Our starting design is a 69-residue helical minibinder that lays its second and third helices, and the loop between them, against a largely helical patch of its target. That target is an ArsR-family transcriptional regulator from Actinomycetota. All the structures and outcomes here come from computation, with nothing measured at the bench.

The target: MSHRKALVQTPATQSGEAETPSERQVQAAAALFAMLADPTRVKLLWSLSDGELDVTTLAERACTTPTIASQHLAKLRLAGLVTQRVDGRRRLYSTTGTHLRALIREALYRADHEVTGIPDHA

The starting design: MTAKELLKEVEAYLLKMKKKHNKRGNKTKVGELKVQIAIVKGMIADPDDDITLADVEAIFYLFKARFGN

Modelled complex:
């Protein structure tokens, strides 16, 4: 496990990362954020942090109906952000990687700062 | 333009990309495209689907990044 200062500990060694990202990469990142800009989708993705869940459980945890949850999950699946596995008669959903889970977690931690009004939450 | 009209354009794009990657022998992308085309076709056919124009625009950009080279 190599610890170059690529981000926090590596800004200097990542001076090549100071180069402009491609327009396609920027547009894809913006599209990703657009897919995430929905409270129900945030709740669904947060609920998937601990593993696979069916639509009924996801709807309950996201405080929505199974129909609405299913519609969001189909769009997230189309966007490549969740996957579906058939287990008998159940459809189980999971996120497509650790980066999405981390992004949702950090967004919620930052939002907690806004909700609690504690700006020095380090 | 409606979300369903744009979704039909997304389908056409994915079919074009499937032919492109098939000619290149990229079996992984062809497999991914088959899955996504099936989902898009299902959404176009479903009268109860509530997909928004903003959703389809975002998905379209993601497909271009993933499949456009």
């Amino acid at each position: 496990m190599s610890h170059r200062k690529a981000l926090v500990q590596t800004p200097a060694t990542q001076s090549g990362e100071a180069e402009t990202p491609s327009e396609r990469q920027v547009q894809a990142a913006a599209a990703l954020f657009a897919m995430l800009a929905d409270p129900t989708r945030v709740k669904l993705l947060w609920s998937l942090s601990d593993g696979e869940l069916d639509v009924t459980t996801l709807a309950e945890r996201a405080c929505t109906t199974p129909t609405i949850a299913s519609q969001h999950l189909a769009k997230l699946r189309l966007a490549g952000l969740v996957t579906q596995r058939v287990d008998g008669r159940r459809r189980l959903y999971s996120t497509t990687g650790t980066h999405l889970r981390a992004l949702i977690r950090e967004a919620l931690y930052r939002a907690d700062h806004e909700v609690t009004g504690i700006p020095d939450h380090a | 333009m409606t979300a369903k009209e744009l979704l039909k354009e997304v389908e056409a794009y994915l079919l074009k990309m499937k032919k492109k990657h098939n000619k290149r022998g990229n079996k992984t992308k062809v497999g991914e495209l088959k899955v996504q085309i099936a989902i898009v076709k299902g959404m176009i056919a479903d009268p109860d689907d509530d997909i928004t124009l903003a959703d389809v625009e975002a998905i379209f950009y993601l497909f271009k990044a993933r499949f456009g080279n």

Target Leu78 sits amid binder Gln36, Ile39, Val40, Met43, Ile59 and Phe63. The binder's loop runs past target Gln71 and Lys75, while its third helix covers target Ala28, Ala31 and Met35 and forms a salt bridge with target Arg41. This is our first working design, and a change is kept only if it improves the prediction.

## Round 1: Phe63Trp

We begin on the binder's third helix, where Phe63 rests against target Leu78. Once Phe63Trp is introduced, the binder is predicted to become weaker, so we set the change aside. The tryptophan hydrogen-bonds to the backbone of target Leu78 and touches Ala79 and Gly80, but binder Asp48 loses its backbone hydrogen bond to target Gln71. Accommodating the larger ring may shift the whole binder.

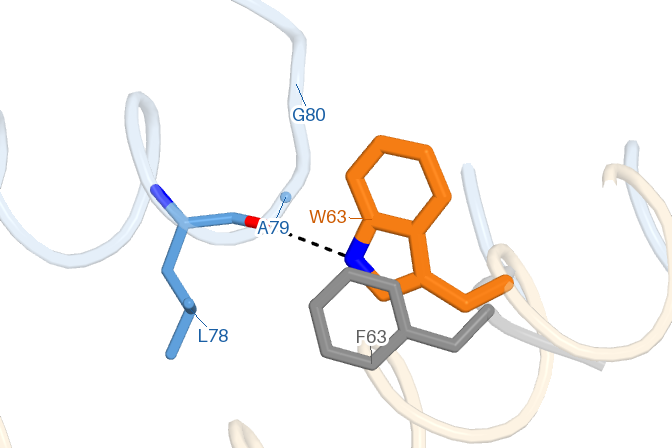
Phe63Trp beside target Leu78, Ala79 and Gly80, with the old side chain gray, the new one orange and target residues blue. The close-ups each come from a single predicted structure, whose polar contacts are dashed; the text goes by what most predictions agree on, which may be fewer bonds.

## Round 2: Leu62Tyr

Next door, binder Leu62 lies over target Ala28, Ala31 and Ala79. In the calculations, Leu62Tyr appears to compromise binding severely. The variant has no reliable placement on the target. Those alanines probably let the helices approach so closely that a long ring with a polar tip cannot fit.

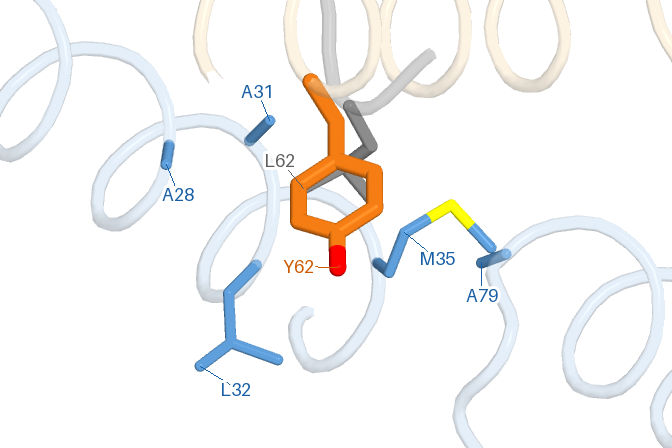
Leu62Tyr with target Ala28, Ala31, Leu32, Met35 and Ala79.

## Round 3: Leu62Trp

Now the same leucine, over the same alanines, becomes tryptophan. Leu62Trp appears highly detrimental to predicted binding, and again no dependable pose emerges. Taken together, the two aromatics suggest that this spot is hydrophobic but short of space. Leucine stays.

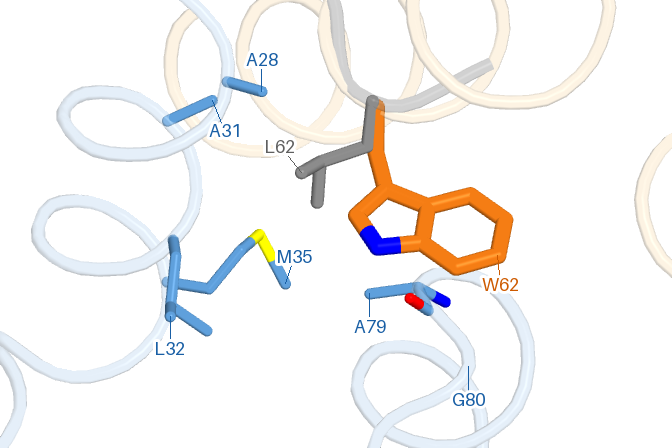
Leu62Trp, laid onto the earlier design's pose, near target Ala28, Ala31, Met35 and Ala79.

## Round 4: Ile39Trp

On the second helix, binder Ile39 leans on target Arg77 and Leu78. Following Ile39Trp, this binder is expected to bind the target more weakly. Tryptophan reaches the same partners, while binder Met43 loses touch with target Lys75 and binder Asp48 loses its hydrogen bond to target Gln71. The bulk seems to disturb nearby packing for no return.

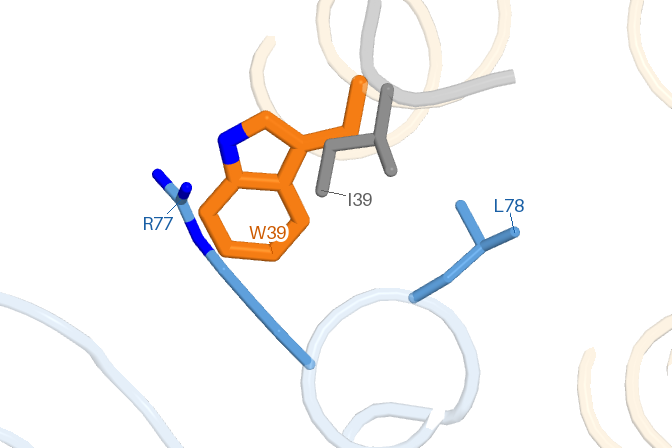
Ile39Trp next to target Arg77 and Leu78.

## Round 5: Asp55Ile

Let's turn to a charge. Asp55, on the binder's third helix, makes the salt bridge to target Arg41. With Asp55Ile in place, the modelled binder becomes much weaker. Its position is too uncertain for us to read contacts, but isoleucine presumably leaves the arginine without a countercharge.

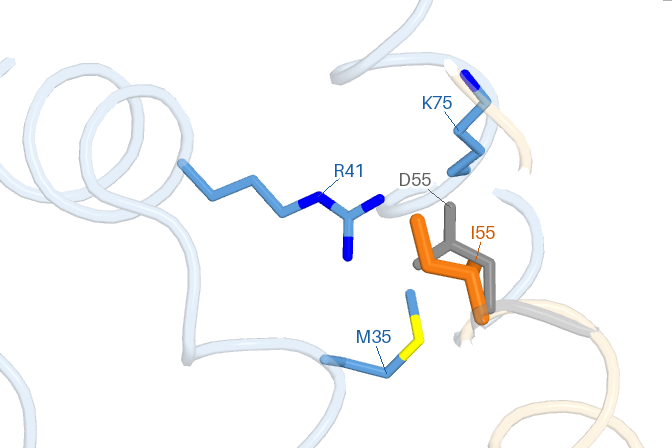
Asp55Ile, superimposed on the earlier design's pose, with target Met35, Arg41 and Lys75.

## Round 6: Asp55Ser

Here the aspartate facing target Arg41 becomes a small, polar serine. By the prediction, Asp55Ser appears to compromise binding badly, and the complex has no trustworthy arrangement. A hydroxyl can make hydrogen bonds, but apparently cannot stand in for the negative charge.

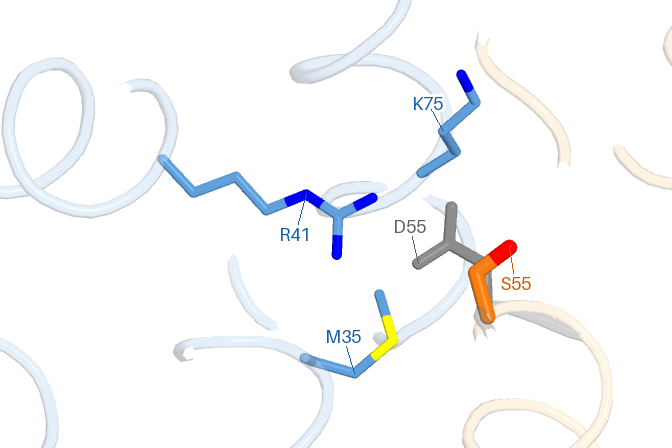
Asp55Ser, placed on the earlier design's pose, with target Met35, Arg41 and Lys75.

## Round 7: Asp55Gly

Glycine takes the place of that same salt-bridging aspartate. Asp55Gly appears very detrimental to computed binding, again without a settled pose. Glycine may also loosen the helix, but the lost charge is the simplest explanation for all three replacements. We keep the aspartate.

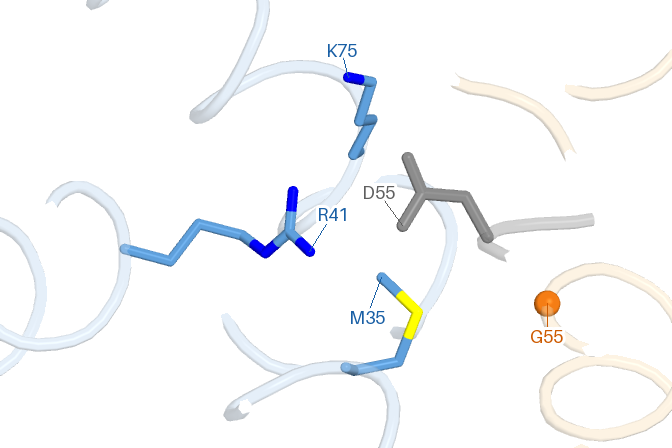
Asp55Gly near target Met35, Arg41 and Lys75.

## Round 8: Ile51Phe

In the binder's loop, Ile51 touches target Lys75. Following Ile51Phe, this binder is predicted to bind about as strongly as before. The ring meets the same lysine and adds no partner, so either hydrophobic side chain seems adequate. The working design keeps isoleucine.

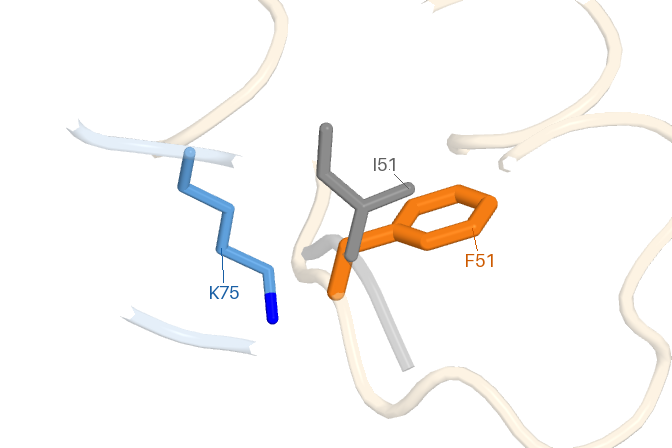
Ile51Phe beside target Lys75.

## Round 9: Ile59Gly

Back on the third helix, binder Ile59 spans target Met35 and Leu78. Once Ile59Gly is introduced, we have a far weaker binder in the model, and one that cannot be placed with any certainty. Removing the side chain probably leaves a hole in the hydrophobic middle of the interface.

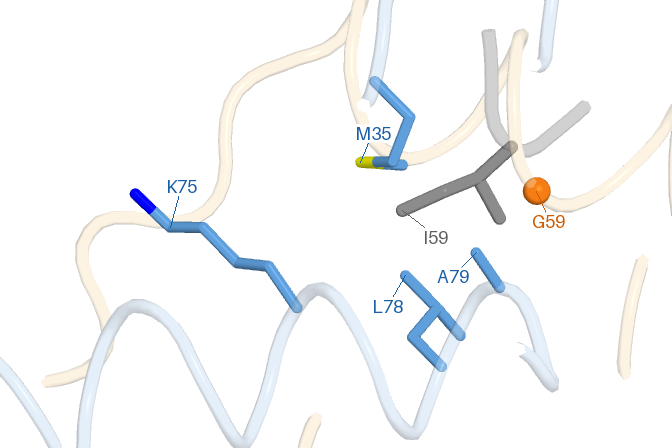
Ile59Gly among target Met35, Lys75, Leu78 and Ala79.

## Round 10: Leu33Ala

Binder Leu33, on the second helix, has no lasting contact with the target. In the calculations, Leu33Ala appears to be neutral, and it is not carried forward. Alanine likewise stays clear of the target, which probably explains the result. Elsewhere, binder Ile59 picks up target Ala79, while binder Asp48 loses its hydrogen bond to target Gln71.

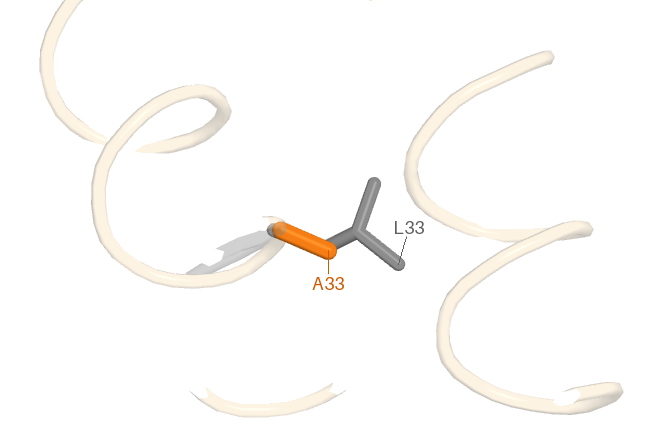
Leu33Ala, with no target residue near enough to be drawn.

## Round 11: Ala58Tyr

Ala58, on the binder's third helix, sits against target Ala31 and Met35. Ala58Tyr appears strongly detrimental to predicted binding. No credible pose remains to inspect, but a tyrosine in a space suited to a methyl group would plausibly wedge the helices apart.

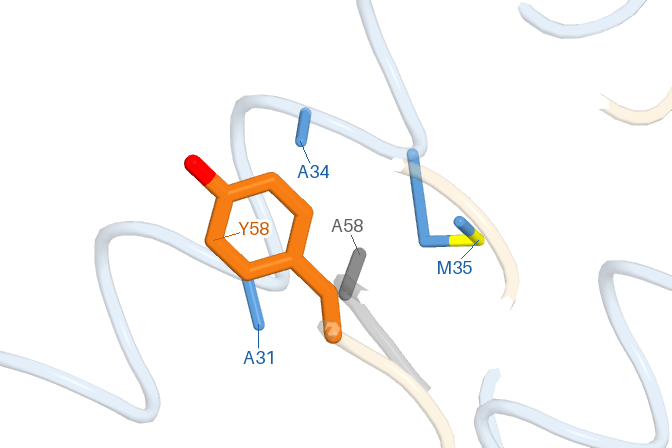
Ala58Tyr opposite target Ala31, Ala34 and Met35.

## Round 12: Asp49Phe

Asp49, in the binder's loop, only grazes target Lys75. Following Asp49Phe, this binder is predicted to bind the target much more strongly, and it becomes our working design.

The ring lies against target Gln71, Ala74 and Lys75. Around it, binder Asp50 gains a backbone hydrogen bond to target Gln71, binder Asp55 adds a salt bridge to target Lys75, and binder Tyr61 meets target Ala28. Remember that glutamine and lysine have hydrocarbon stems beneath their polar tips. With the alanine, these likely form a shelf for the ring, anchoring the loop.

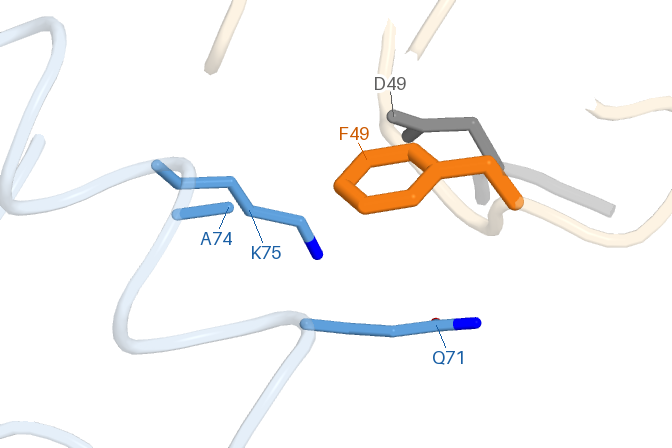
Asp49Phe with target Gln71, Ala74 and Lys75.

## Round 13: Phe49Leu

That phenylalanine, lying on target Gln71, Ala74 and Lys75, now becomes leucine. Once Phe49Leu is introduced, the binder is computed to be much weaker. Leucine holds no consistent target contact, binder Asp50 loses its bond to target Gln71, and binder Tyr61 leaves target Gln27 and Ala28. The shelf seems to need the ring's reach and flat face as well as its hydrophobicity, so Phe49 stays.

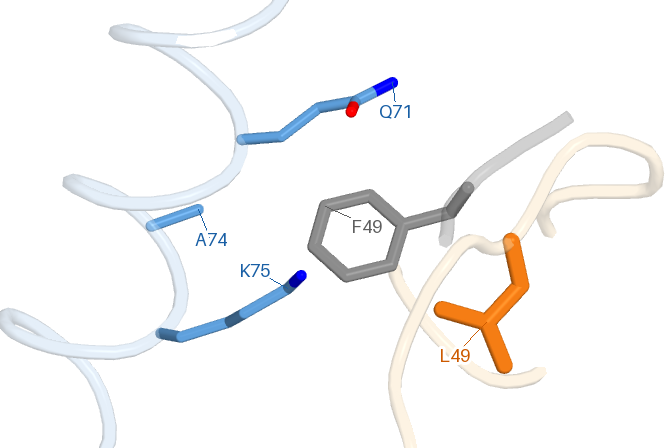
Phe49Leu with target Gln71, Ala74 and Lys75.

## Round 14: Asn69Gln

At the binder's C-terminus, Asn69 hydrogen-bonds to target Arg24. As modelled, Asn69Gln appears to be neutral, so asparagine remains. The longer glutamine only brushes the arginine, which suggests that this peripheral hydrogen bond contributes little.

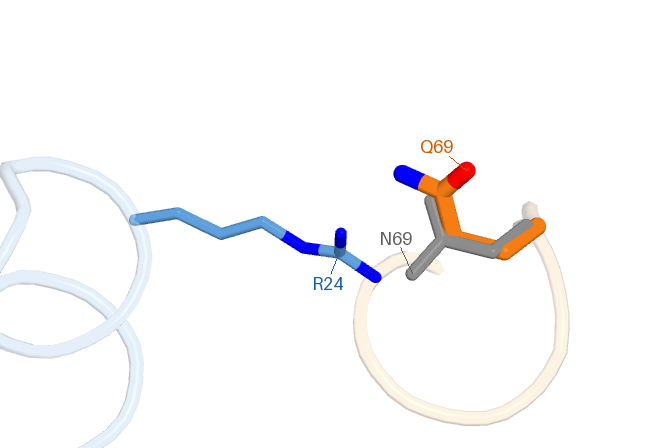
Asn69Gln near target Arg24.

## Round 15: Ile59Thr

We return to binder Ile59, between target Met35 and Leu78. Ile59Thr appears highly detrimental to modelled binding. Threonine touches target Leu78 and Ala79 but no longer Met35. Binder Gln36 and Lys64 gain hydrogen bonds, yet Gln36 stops packing against target Leu78, and binder Met43 and Asp48 lose contacts with target Lys75 and Gln71, respectively. As with glycine, the likely trouble is too little hydrophobic bulk at the centre.

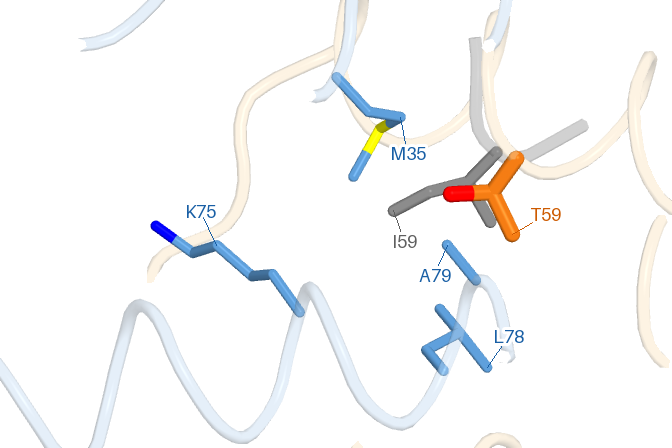
Ile59Thr among target Met35, Lys75, Leu78 and Ala79.

## Round 16: Phe63Ala

Binder Phe63, still resting on target Leu78 from the third helix, becomes alanine. Following Phe63Ala, this binder is expected to bind the target more strongly, and we keep the change.

Alanine itself makes no persistent contact. But binder Gln36 now hydrogen-bonds to the backbone of target Arg77, and binder Ile59 and Arg66 reach target Ala79 and Gly80, respectively, although binder Leu62 lets go of target Leu32 and Ala79. Since tryptophan fares worse here and alanine better, a ring may keep its neighbours from settling onto the target.

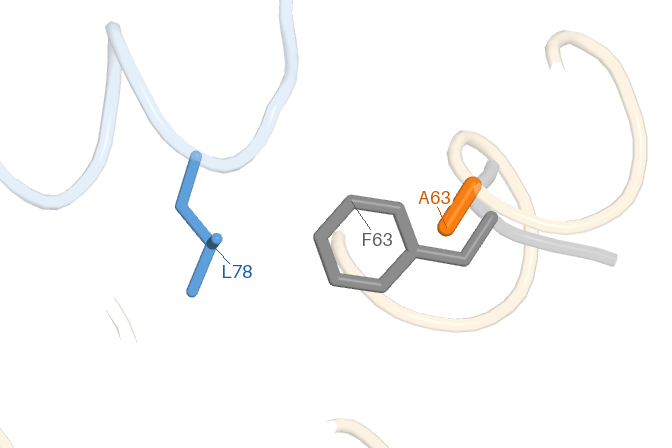
Phe63Ala beside target Leu78.

## What this target wants

The best design overall carries Asp49Phe+Phe63Ala. It is predicted to bind far better than the start, with a confidently modelled interface.

Its sequence: MTAKELLKEVEAYLLKMKKKHNKRGNKTKVGELKVQIAIVKGMIADPDFDITLADVEAIFYLAKARFGN

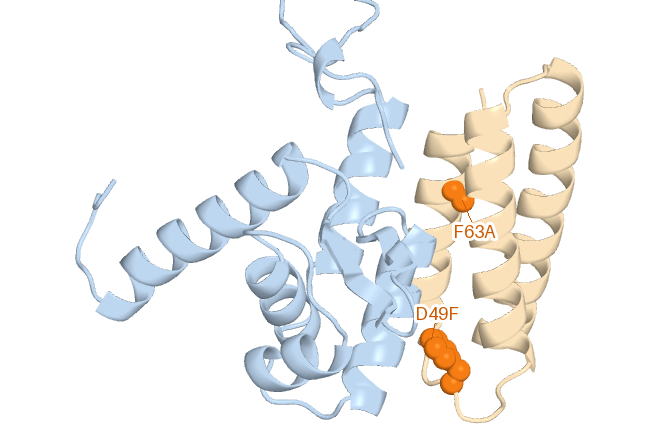
The whole final complex, with the target pale blue, the binder pale orange and the side chains of Asp49Phe+Phe63Ala as orange spheres.

The predictions favor a hydrophobic collar around target Leu78, supplied here by binder Ile39, Val40, Met43 and Ile59, with Ile59 also reaching target Met35. They favor aspartate at binder position 55, paired with target Arg41 and Lys75, and phenylalanine at binder position 49, across target Gln71, Ala74 and Lys75. Where the binder's third helix comes close, they prefer modest side chains: alanine at 58 and 63, and leucine at 62.

Binder positions 33, 51 and 69 tolerate the changes tried. What the predictions tell us to avoid in the binder is losing the charge at 55 or the ring at 49, placing a small or polar residue at 59, and crowding 39, 58, 62 or 63 with large aromatics.